The binder covered a broad face of a putative bacterial isochorismatase hydrolase, made up of several β-strands and the helices and loops beside them.

Target sequence: MDYALRSKGWLAGYMTKPDTWCFAAEEASELVAFTILSKTGPLEAEFRIALRADQIGQGFGRAIATQTLAKGFSEIGLFRIHFIVRKINPGAIRLYERLGFVGRGECSKNIDGKETLFLVMDISNVSYQKQRLPE

Starting binder, a 78-residue miniprotein: MKFIDLTNLSLLKYLFDYLIRMVKNGKPFKSLNDDDDFGYDFLIFIKNILKQNGGDYYEEFDKELKKAKEFLKPFIKK

In silico complex, binder last:
């Protein structure tokens, strides 16, 4: 066991050049949602989001995604955030469109022996900052 | 709602334990994008962070992940 590494601030070294960031939303002392940004290239990251199943439809997805985009673009300095989403999930797609994500193409993945169709979506830092301008 | 940065190994251990507990209580987290009832990618994410930033914690989390996989089998899609 490298006890000395744990004692000497390994967390600070962890935070100097991270490839992945994880965020959570807490409501009434319970964790209700999580997001991940995972680097996929120079200044770009894949976005993932999960909500506690009994808390879907409460607005937490929009709230945590908004905060995660702010972290990624304004603090981390990413140029592009992207993901794939099932095409047969129009509710999630509309949420992402309201946040400024744009469809860029389609792809498929084999899930449990079935081809599943996904929409590729992204948002650039330029587009993100333009949406924040006063009208 | 509080927004929390969990990019911290102690908080990631808490998150891992919380996710396992919620699955056991029938309240799994669902991925919004790929309709996964339990975010196996979150478990891989935690493992990869530990691998990148400290070998000592990697072995600890890998052991816990292996224990959890048997319990999580009905909820993991691969």
């Amino acid at each position: 066991m490298d006890y000395a590494l744990r004692s000497k601030g390994w967390l600070a070294g962890y935070m100097t050049k991270p490839d992945t960031w994880c965020f959570a939303a807490e409501e009434a002392s319970e964790l209700v949602a999580f997001t991940i940004l995972s680097k996929t290239g120079p200044l770009e990251a894949e976005f993932r989001i999960a909500l506690r199943a009994d808390q879907i439809g409460q607005g937490f997805g929009r709230a945590i995604a908004t905060q995660t985009l702010a972290k990624g673009f304004s603090e981390i300095g990413l140029f592009r955030i992207h993901f794939i989403v099932r095409k047969i999930n129009p509710g999630a797609i509309r949420l992402y469109e309201r946040l400024g994500f744009v469809g860029r193409g389609e792809c498929s993945k084999n899930i449990d022996g079935k081809e599943t169709l996904f929409l590729v979506m992204d948002i650039s830092n330029v587009s993100y900052q333009k949406q924040r301008l006063p009208e | 709602m509080k927004f929390i940065d969990l990019t911290n190994l102690s908080l990631l251990k808490y998150l891992f334990d919380y996710l396992i507990r919620m699955v056991k209580n029938g309240k799994p987290f669902k991925s919004l994008n790929d309709d996964d009832d339990f975010g196996y990618d979150f478990l891989i994410f935690i493992k990869n962070i530990l691998k990148q930033n400290g070998g000592d914690y990697y072995e600890e989390f890998d052991k816990e992940l292996k224990k959890a996989k048997e319990f999580l089998k009905p909820f993991i899609k691969k």

All structures and binding changes described here were computed, and none was measured. Each candidate carried substitutions in the binder and was compared with the parent, the best design up to that point.

## Candidate 1

Pro28Phe changed a loop residue whose backbone hydrogen-bonded to target Ala53, and Tyr57Leu changed a third-helix residue that touched target Arg6 and Trp10. Predicted binding was on par with that of the parent, which was retained. Phe28 kept the backbone bond, while Leu57 had no lasting contact, suggesting that neither original side chain was essential.

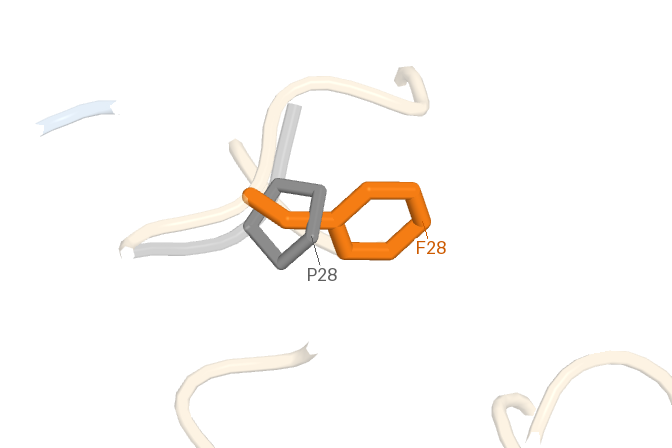
Pro28Phe, with no target residue near enough to draw; close-ups show old side chains in gray, new ones in orange and target residues in blue. Each close-up shows one of several predicted models, with close polar atoms joined by dashes; the description keeps to bonds found in a majority of the models.

## Candidate 2

Leu15Ile and Met22Gln altered first-helix residues that lay against target Phe34 and Arg52, respectively. The variant was predicted to engage the target more strongly and became the parent. Ile15 reached target Cys22 as well as Phe34, Gln22 made no steady contact, and binder Asp34 switched its salt bridge from target Arg48 to Arg86. The branched isoleucine may have fitted the nonpolar strand surface better, although neither substitution was tested alone.

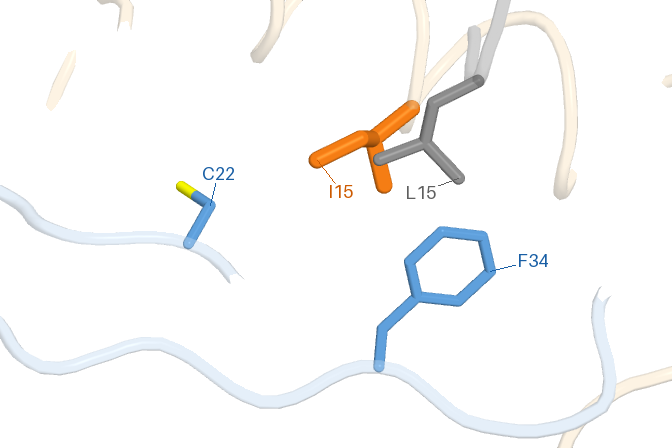
Leu15Ile with target Cys22 and Phe34.

## Candidate 3

Phe29His and Ser31Asn both fell in the second strand. Phe29 had packed against target Val32, Phe34, Ala50, Leu51 and Arg52, whereas Ser31 only grazed target Ile49 and Ala50. The predicted effect was highly unfavorable, and no reliable bound arrangement emerged. A polar imidazole probably suited this largely hydrophobic patch poorly, but Asn31 may have contributed.

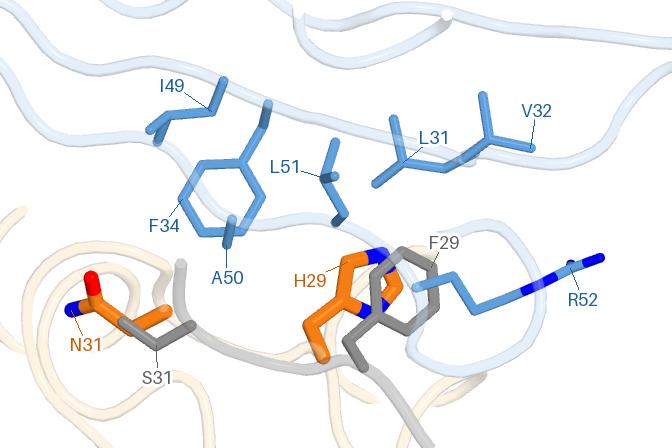
Phe29His and Ser31Asn with target residues including Val32, Phe34 and Leu51.

## Candidate 4

Phe29Tyr and Ser31Val revisited the same well-packed ring and lightly engaged serine. With these substitutions, the binder was expected to bind far worse, and again it could not be placed with confidence. The site may have had no room for an added polar group at position 29. Both candidates also removed Ser31, however, so the two positions could not be separated.

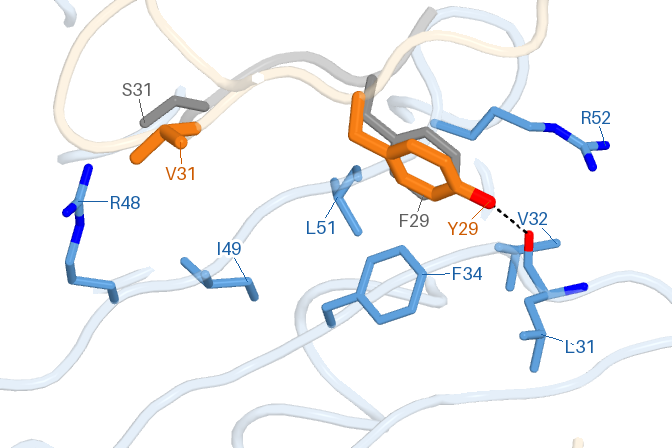
Phe29Tyr and Ser31Val with target residues including Val32, Phe34 and Arg48.

## Candidate 5

Leu32Phe enlarged a loop residue that touched target Ile49 and Ala92 and made backbone hydrogen bonds to Ile49 and Asn89. The change was predicted to be neutral and was not kept. Phe32 preserved these contacts and added target Leu51, Leu95 and Tyr96. The pocket apparently accepted either hydrophobic residue without rewarding the extra bulk.

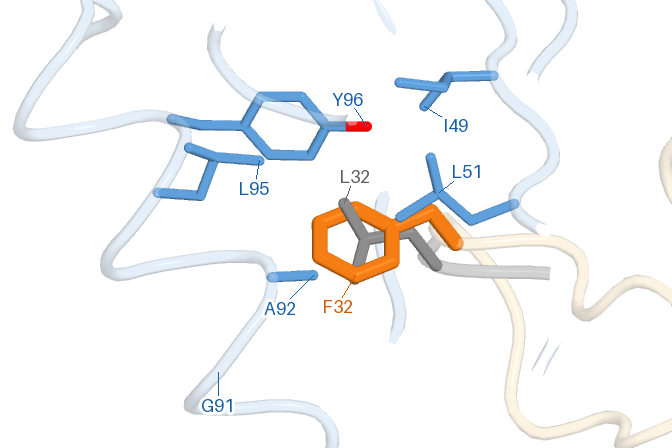
Leu32Phe with target residues including Ile49, Leu51, Leu95 and Tyr96.

## Candidate 6

Ile4Lys and Leu6His altered the first strand and the loop after it. Ile4 had touched target Ala24 and Glu26, Leu6 had touched target Cys22, Ala24 and Phe34, and both made backbone bonds to the target strand. Computed binding was far weaker than the parent's, with no dependable placement of the binder. Losing two hydrophobic side chains plausibly undermined the strand pairing, though their separate effects were unknown.

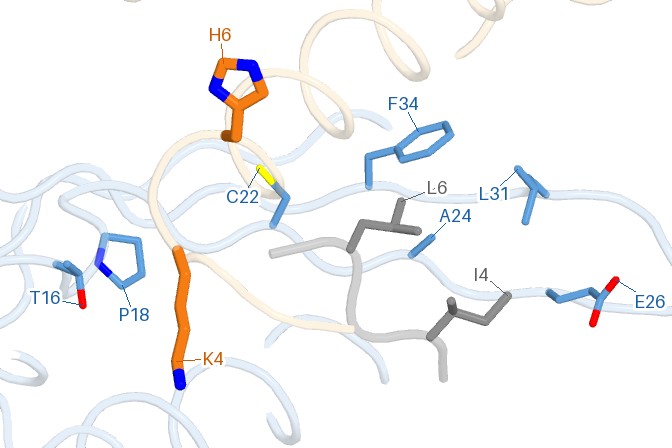
Ile4Lys and Leu6His, superposed on the parent's pose, with target residues including Cys22, Ala24, Glu26 and Phe34.

## Candidate 7

Ile49Tyr replaced a second-helix residue resting on target Thr20 and Ser38. The variant engaged the target less strongly in the prediction. Tyr49 found no stable partner, the binder shifted, and binder Leu6 and Tyr18 lost contact with target Phe34. The rigid ring may have been too bulky to sit where isoleucine had.

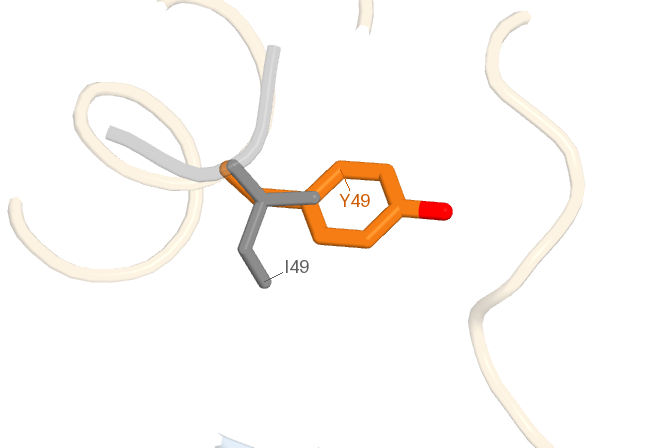
Ile49Tyr, with the parent superposed on the new pose and no target residue near enough to draw.

## Candidate 8

Asp5Tyr changed a first-strand residue beside target Phe23, and Leu19Phe changed a first-helix residue on target Phe34. The computed effect was unfavorable. The binder adopted a different pose, in which Tyr5 touched target Trp21, Phe23 and Lys71, and Phe19 met target Leu5 instead of Phe34. Either ring may have displaced the binder, and the added contacts evidently did not compensate.

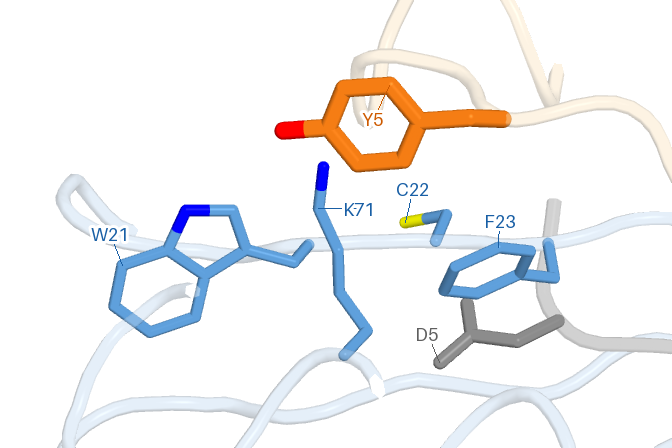
Asp5Tyr, with the parent superposed on the new pose, beside target Trp21, Cys22, Phe23 and Lys71.

## Candidate 9

Leu6Val shortened the loop side chain lying on target Cys22, Ala24 and Phe34. The resulting binder was expected to bind about equally well, so the parent stayed. Val6 kept its backbone bond and touched target Cys22 and Phe23. As the pose shifted, binder Thr7 lost its bonds to target Cys22, while binder Phe38 reached target Phe34 and Ile36, so gains and losses may have balanced.

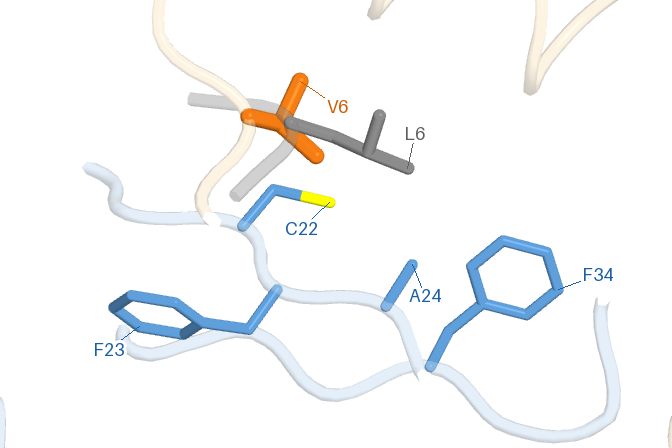
Leu6Val with target Cys22, Phe23, Ala24 and Phe34.

## Candidate 10

Leu11Trp replaced a first-helix residue that had no steady contact with the target. The change was predicted to help binding greatly, and this candidate became the parent. Trp11 packed against target Tyr14, Thr20, Cys22 and Ile36. The broad indole probably filled space between a target loop and the strands that leucine had left unused.

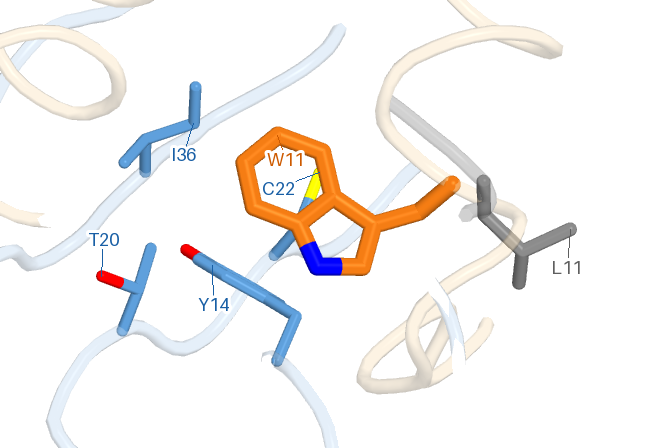
Leu11Trp with target Tyr14, Thr20, Cys22 and Ile36.

## Candidate 11

Tyr18Asp and Phe45Ala removed one ring from each of the first two helices. Tyr18 had touched target Leu31 and Phe34 and hydrogen-bonded to the Leu31 backbone, while Phe45 had covered target Ile36, Ser38, Glu46 and Arg48. Modelled binding was much weaker than the parent's. In a shifted pose, Asp18 kept the hydrogen bond but lay near the like charge of target Glu26, and Ala45 touched only Ile36. Lost packing and repulsion could both have contributed.

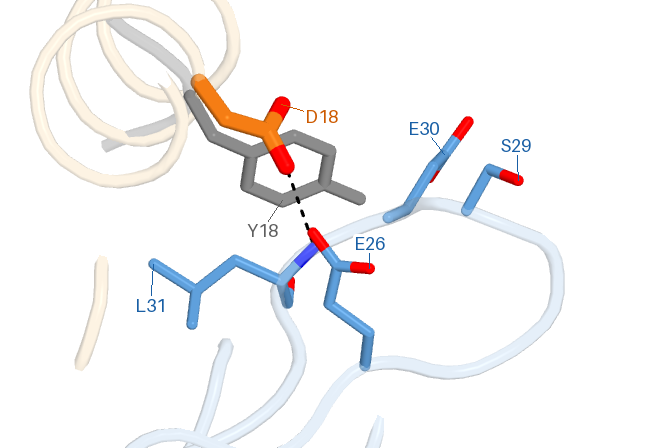
Tyr18Asp, with the parent superposed on the new pose, beside target Glu26, Ser29, Glu30 and Leu31.

## Candidate 12

Asp35Glu lengthened a loop residue touching target Arg86. Phe42Tyr added a hydroxyl to a second-helix ring set among target Phe34, Thr35, Ile36, Arg48, Ile49 and Ala50. The variant was predicted to engage the target far less strongly. Glu35 only brushed target Arg86 and Ile88, while Tyr42 hydrogen-bonded to the backbones of target Phe34, Arg48 and Ile49. Those bonds may not have repaid the burial of a hydroxyl, but Glu35 could also have been responsible.

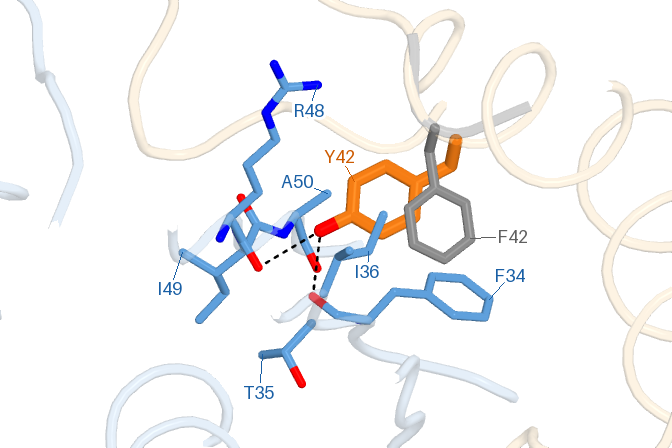
Phe42Tyr with target Phe34, Thr35, Ile36, Arg48, Ile49 and Ala50.

## Candidate 13

Met1His replaced the terminal residue nestled against target Ala25, Phe60 and Ala63, and Ile15Leu restored the original residue over target Phe34. The pair was predicted to be strongly unfavorable and gave no trustworthy pose. Because the starting design had docked with Leu15, suspicion fell more on a polar histidine in methionine's hydrophobic niche, although this was not isolated.

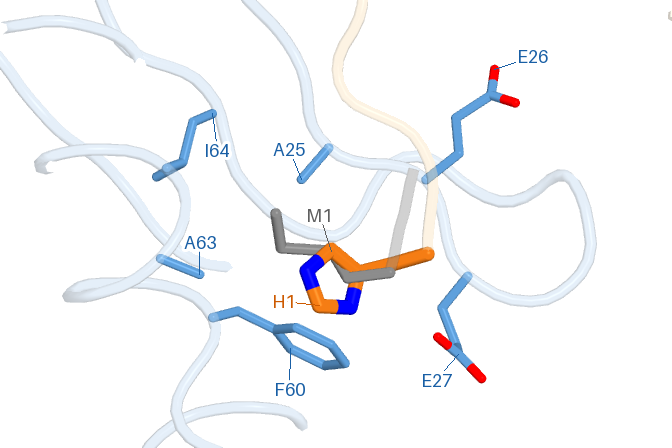
Met1His with target residues including Ala25, Phe60 and Ala63.

## Candidate 14

Tyr14Phe removed a hydroxyl from a first-helix residue on target Leu31, and Ile49Met changed the second-helix residue that now touched only target Ser38. With both, the binder was expected to bind better, and it became the parent. Phe14 stayed on Leu31, Met49 reached target Thr20 as well as Ser38, and binder Phe16 and Phe61 met target Trp10. Flexible methionine may have fitted where tyrosine had not, but Phe14 could share the credit.

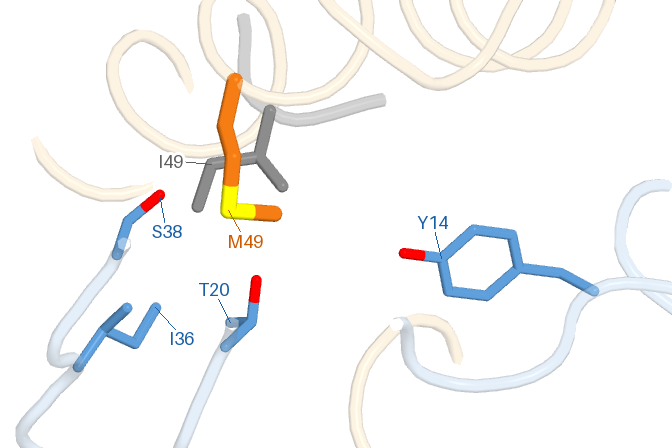
Ile49Met with target Tyr14, Thr20, Ile36 and Ser38.

## Candidate 15

Phe45Asp replaced the second-helix ring spanning target Ile36, Ser38, Glu46 and Arg48. The change hurt predicted binding severely. Asp45 made no steady contact, even with Arg48, and binder Trp11 lost its hold on target Thr16. Together with the earlier alanine variant, this suggested that the site needed a large nonpolar surface.

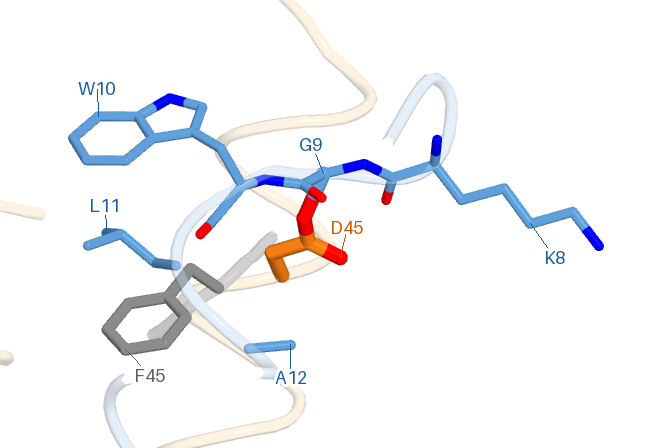
Phe45Asp, with the parent superposed on the new pose, beside target Lys8, Gly9, Trp10, Leu11 and Ala12.

## Candidate 16

Leu19Ile changed a first-helix contact with target Phe34, and Lys69Leu changed a third-helix residue with no steady target contact. Predicted binding was far weaker than the parent's. Ile19 still touched Phe34 and Leu69 remained unengaged, while binder Phe3, Ile4 and Leu6 lost contacts with target Thr68, Ala24 and Phe23, respectively. The local contacts did not explain so large a decline.

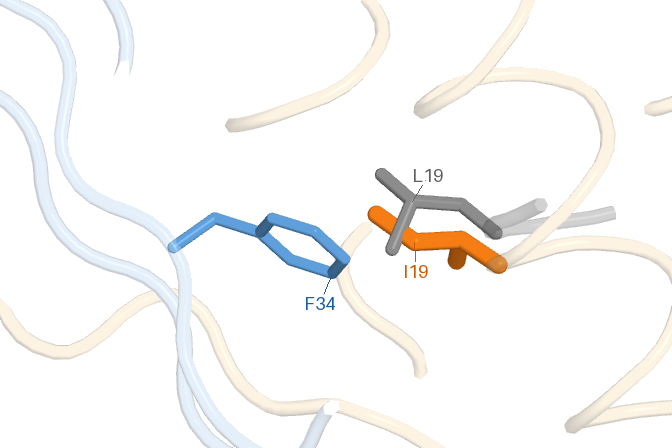
Leu19Ile with target Phe34.

## Candidate 17

Lys30Tyr altered a second-strand residue that paired with the backbone of target Leu51 and lay against target Ala53 and Ile56. The modelled variant engaged the target much less strongly. Tyr30 kept the backbone bond and Ala53 but lost Ile56, and the shifted binder lost the contacts of its Trp11 with target Thr16 and Thr20. A rigid ring in place of flexible lysine may have disturbed the seating of the whole binder.

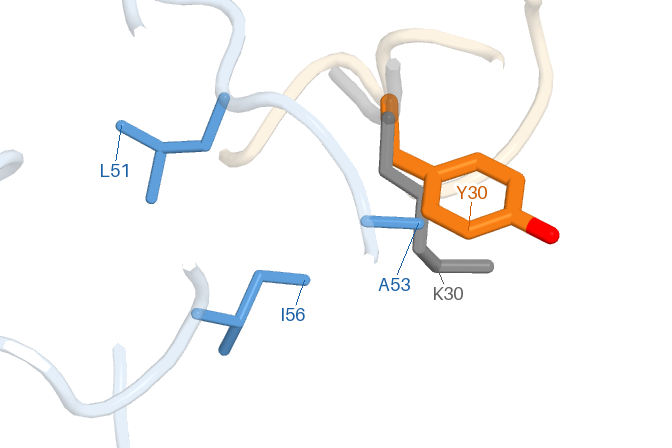
Lys30Tyr with target Leu51, Ala53 and Ile56.

## Candidate 18

Lys30Tyr, at the residue beside target Ala53 and Ile56, was combined with Ser31Asp, at the serine skimming target Ile49 and Ala50. The predicted effect was again highly unfavorable. Asp31 formed a salt bridge with target Arg48 and Tyr30 retained Ile56, but binder Trp11 again lost its hydrogen bond to target Thr16. The salt bridge did not rescue the tyrosine, and loss of the Ile56 contact could not account for both results.

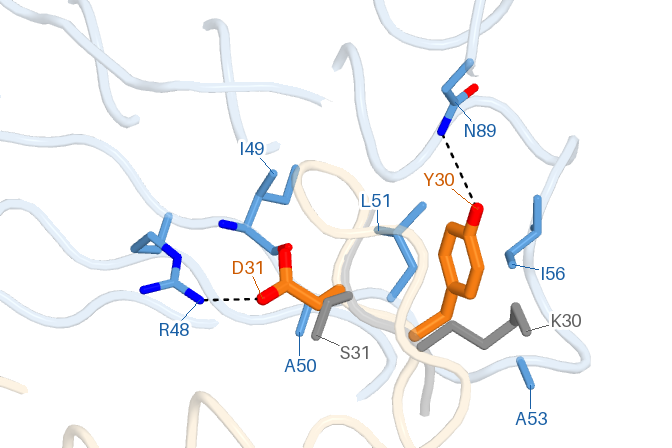
Lys30Tyr and Ser31Asp with target residues including Arg48, Leu51, Ala53 and Ile56.

## The final design and what the target favored

Candidate 14 was the best overall, carrying Leu11Trp, Tyr14Phe, Leu15Ile, Met22Gln and Ile49Met. Its interface was modelled with confidence, and its predicted binding was far stronger than that of the starting design.

Final binder: MKFIDLTNLSWLKFIFDYLIRQVKNGKPFKSLNDDDDFGYDFLIFIKNMLKQNGGDYYEEFDKELKKAKEFLKPFIKK

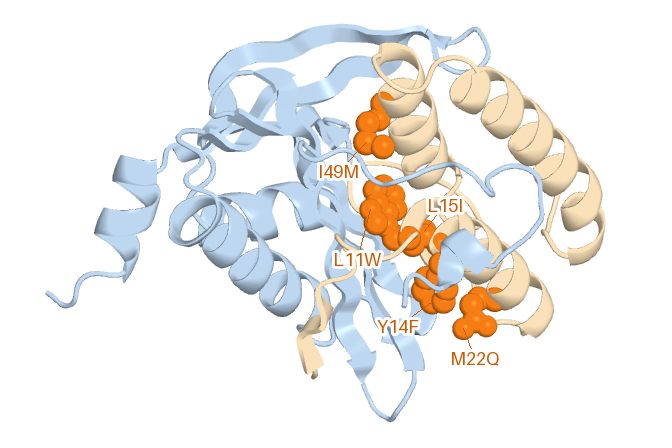
The final complex, with the target in pale blue, the binder in pale orange and side chains that differ from the start as orange spheres.

The predictions favored a binder that paired its backbone with two target strands, from Cys22 to Glu26 and from Ile49 to Leu51, and covered the surface around target Phe34 and Ile36 with hydrophobic side chains. The clearest gain came from tryptophan at binder position 11, and the clearest need for a large nonpolar residue was at 45. Paired substitutions less directly supported phenylalanine at binder positions 14, 29 and 42, methionine at 1 and 49, isoleucine at 4 and 15, leucine at 19 and tyrosine at 18. Binder position 6 accepted leucine or valine, and 32 accepted leucine or phenylalanine.

The predictions argued against polar or charged groups at these hydrophobic anchors, and against tyrosine in place of binder Lys30 or at position 49. Extra contacts, hydrogen bonds or salt bridges were not enough by themselves. The favored designs filled unused nonpolar surface while leaving the existing anchors in place.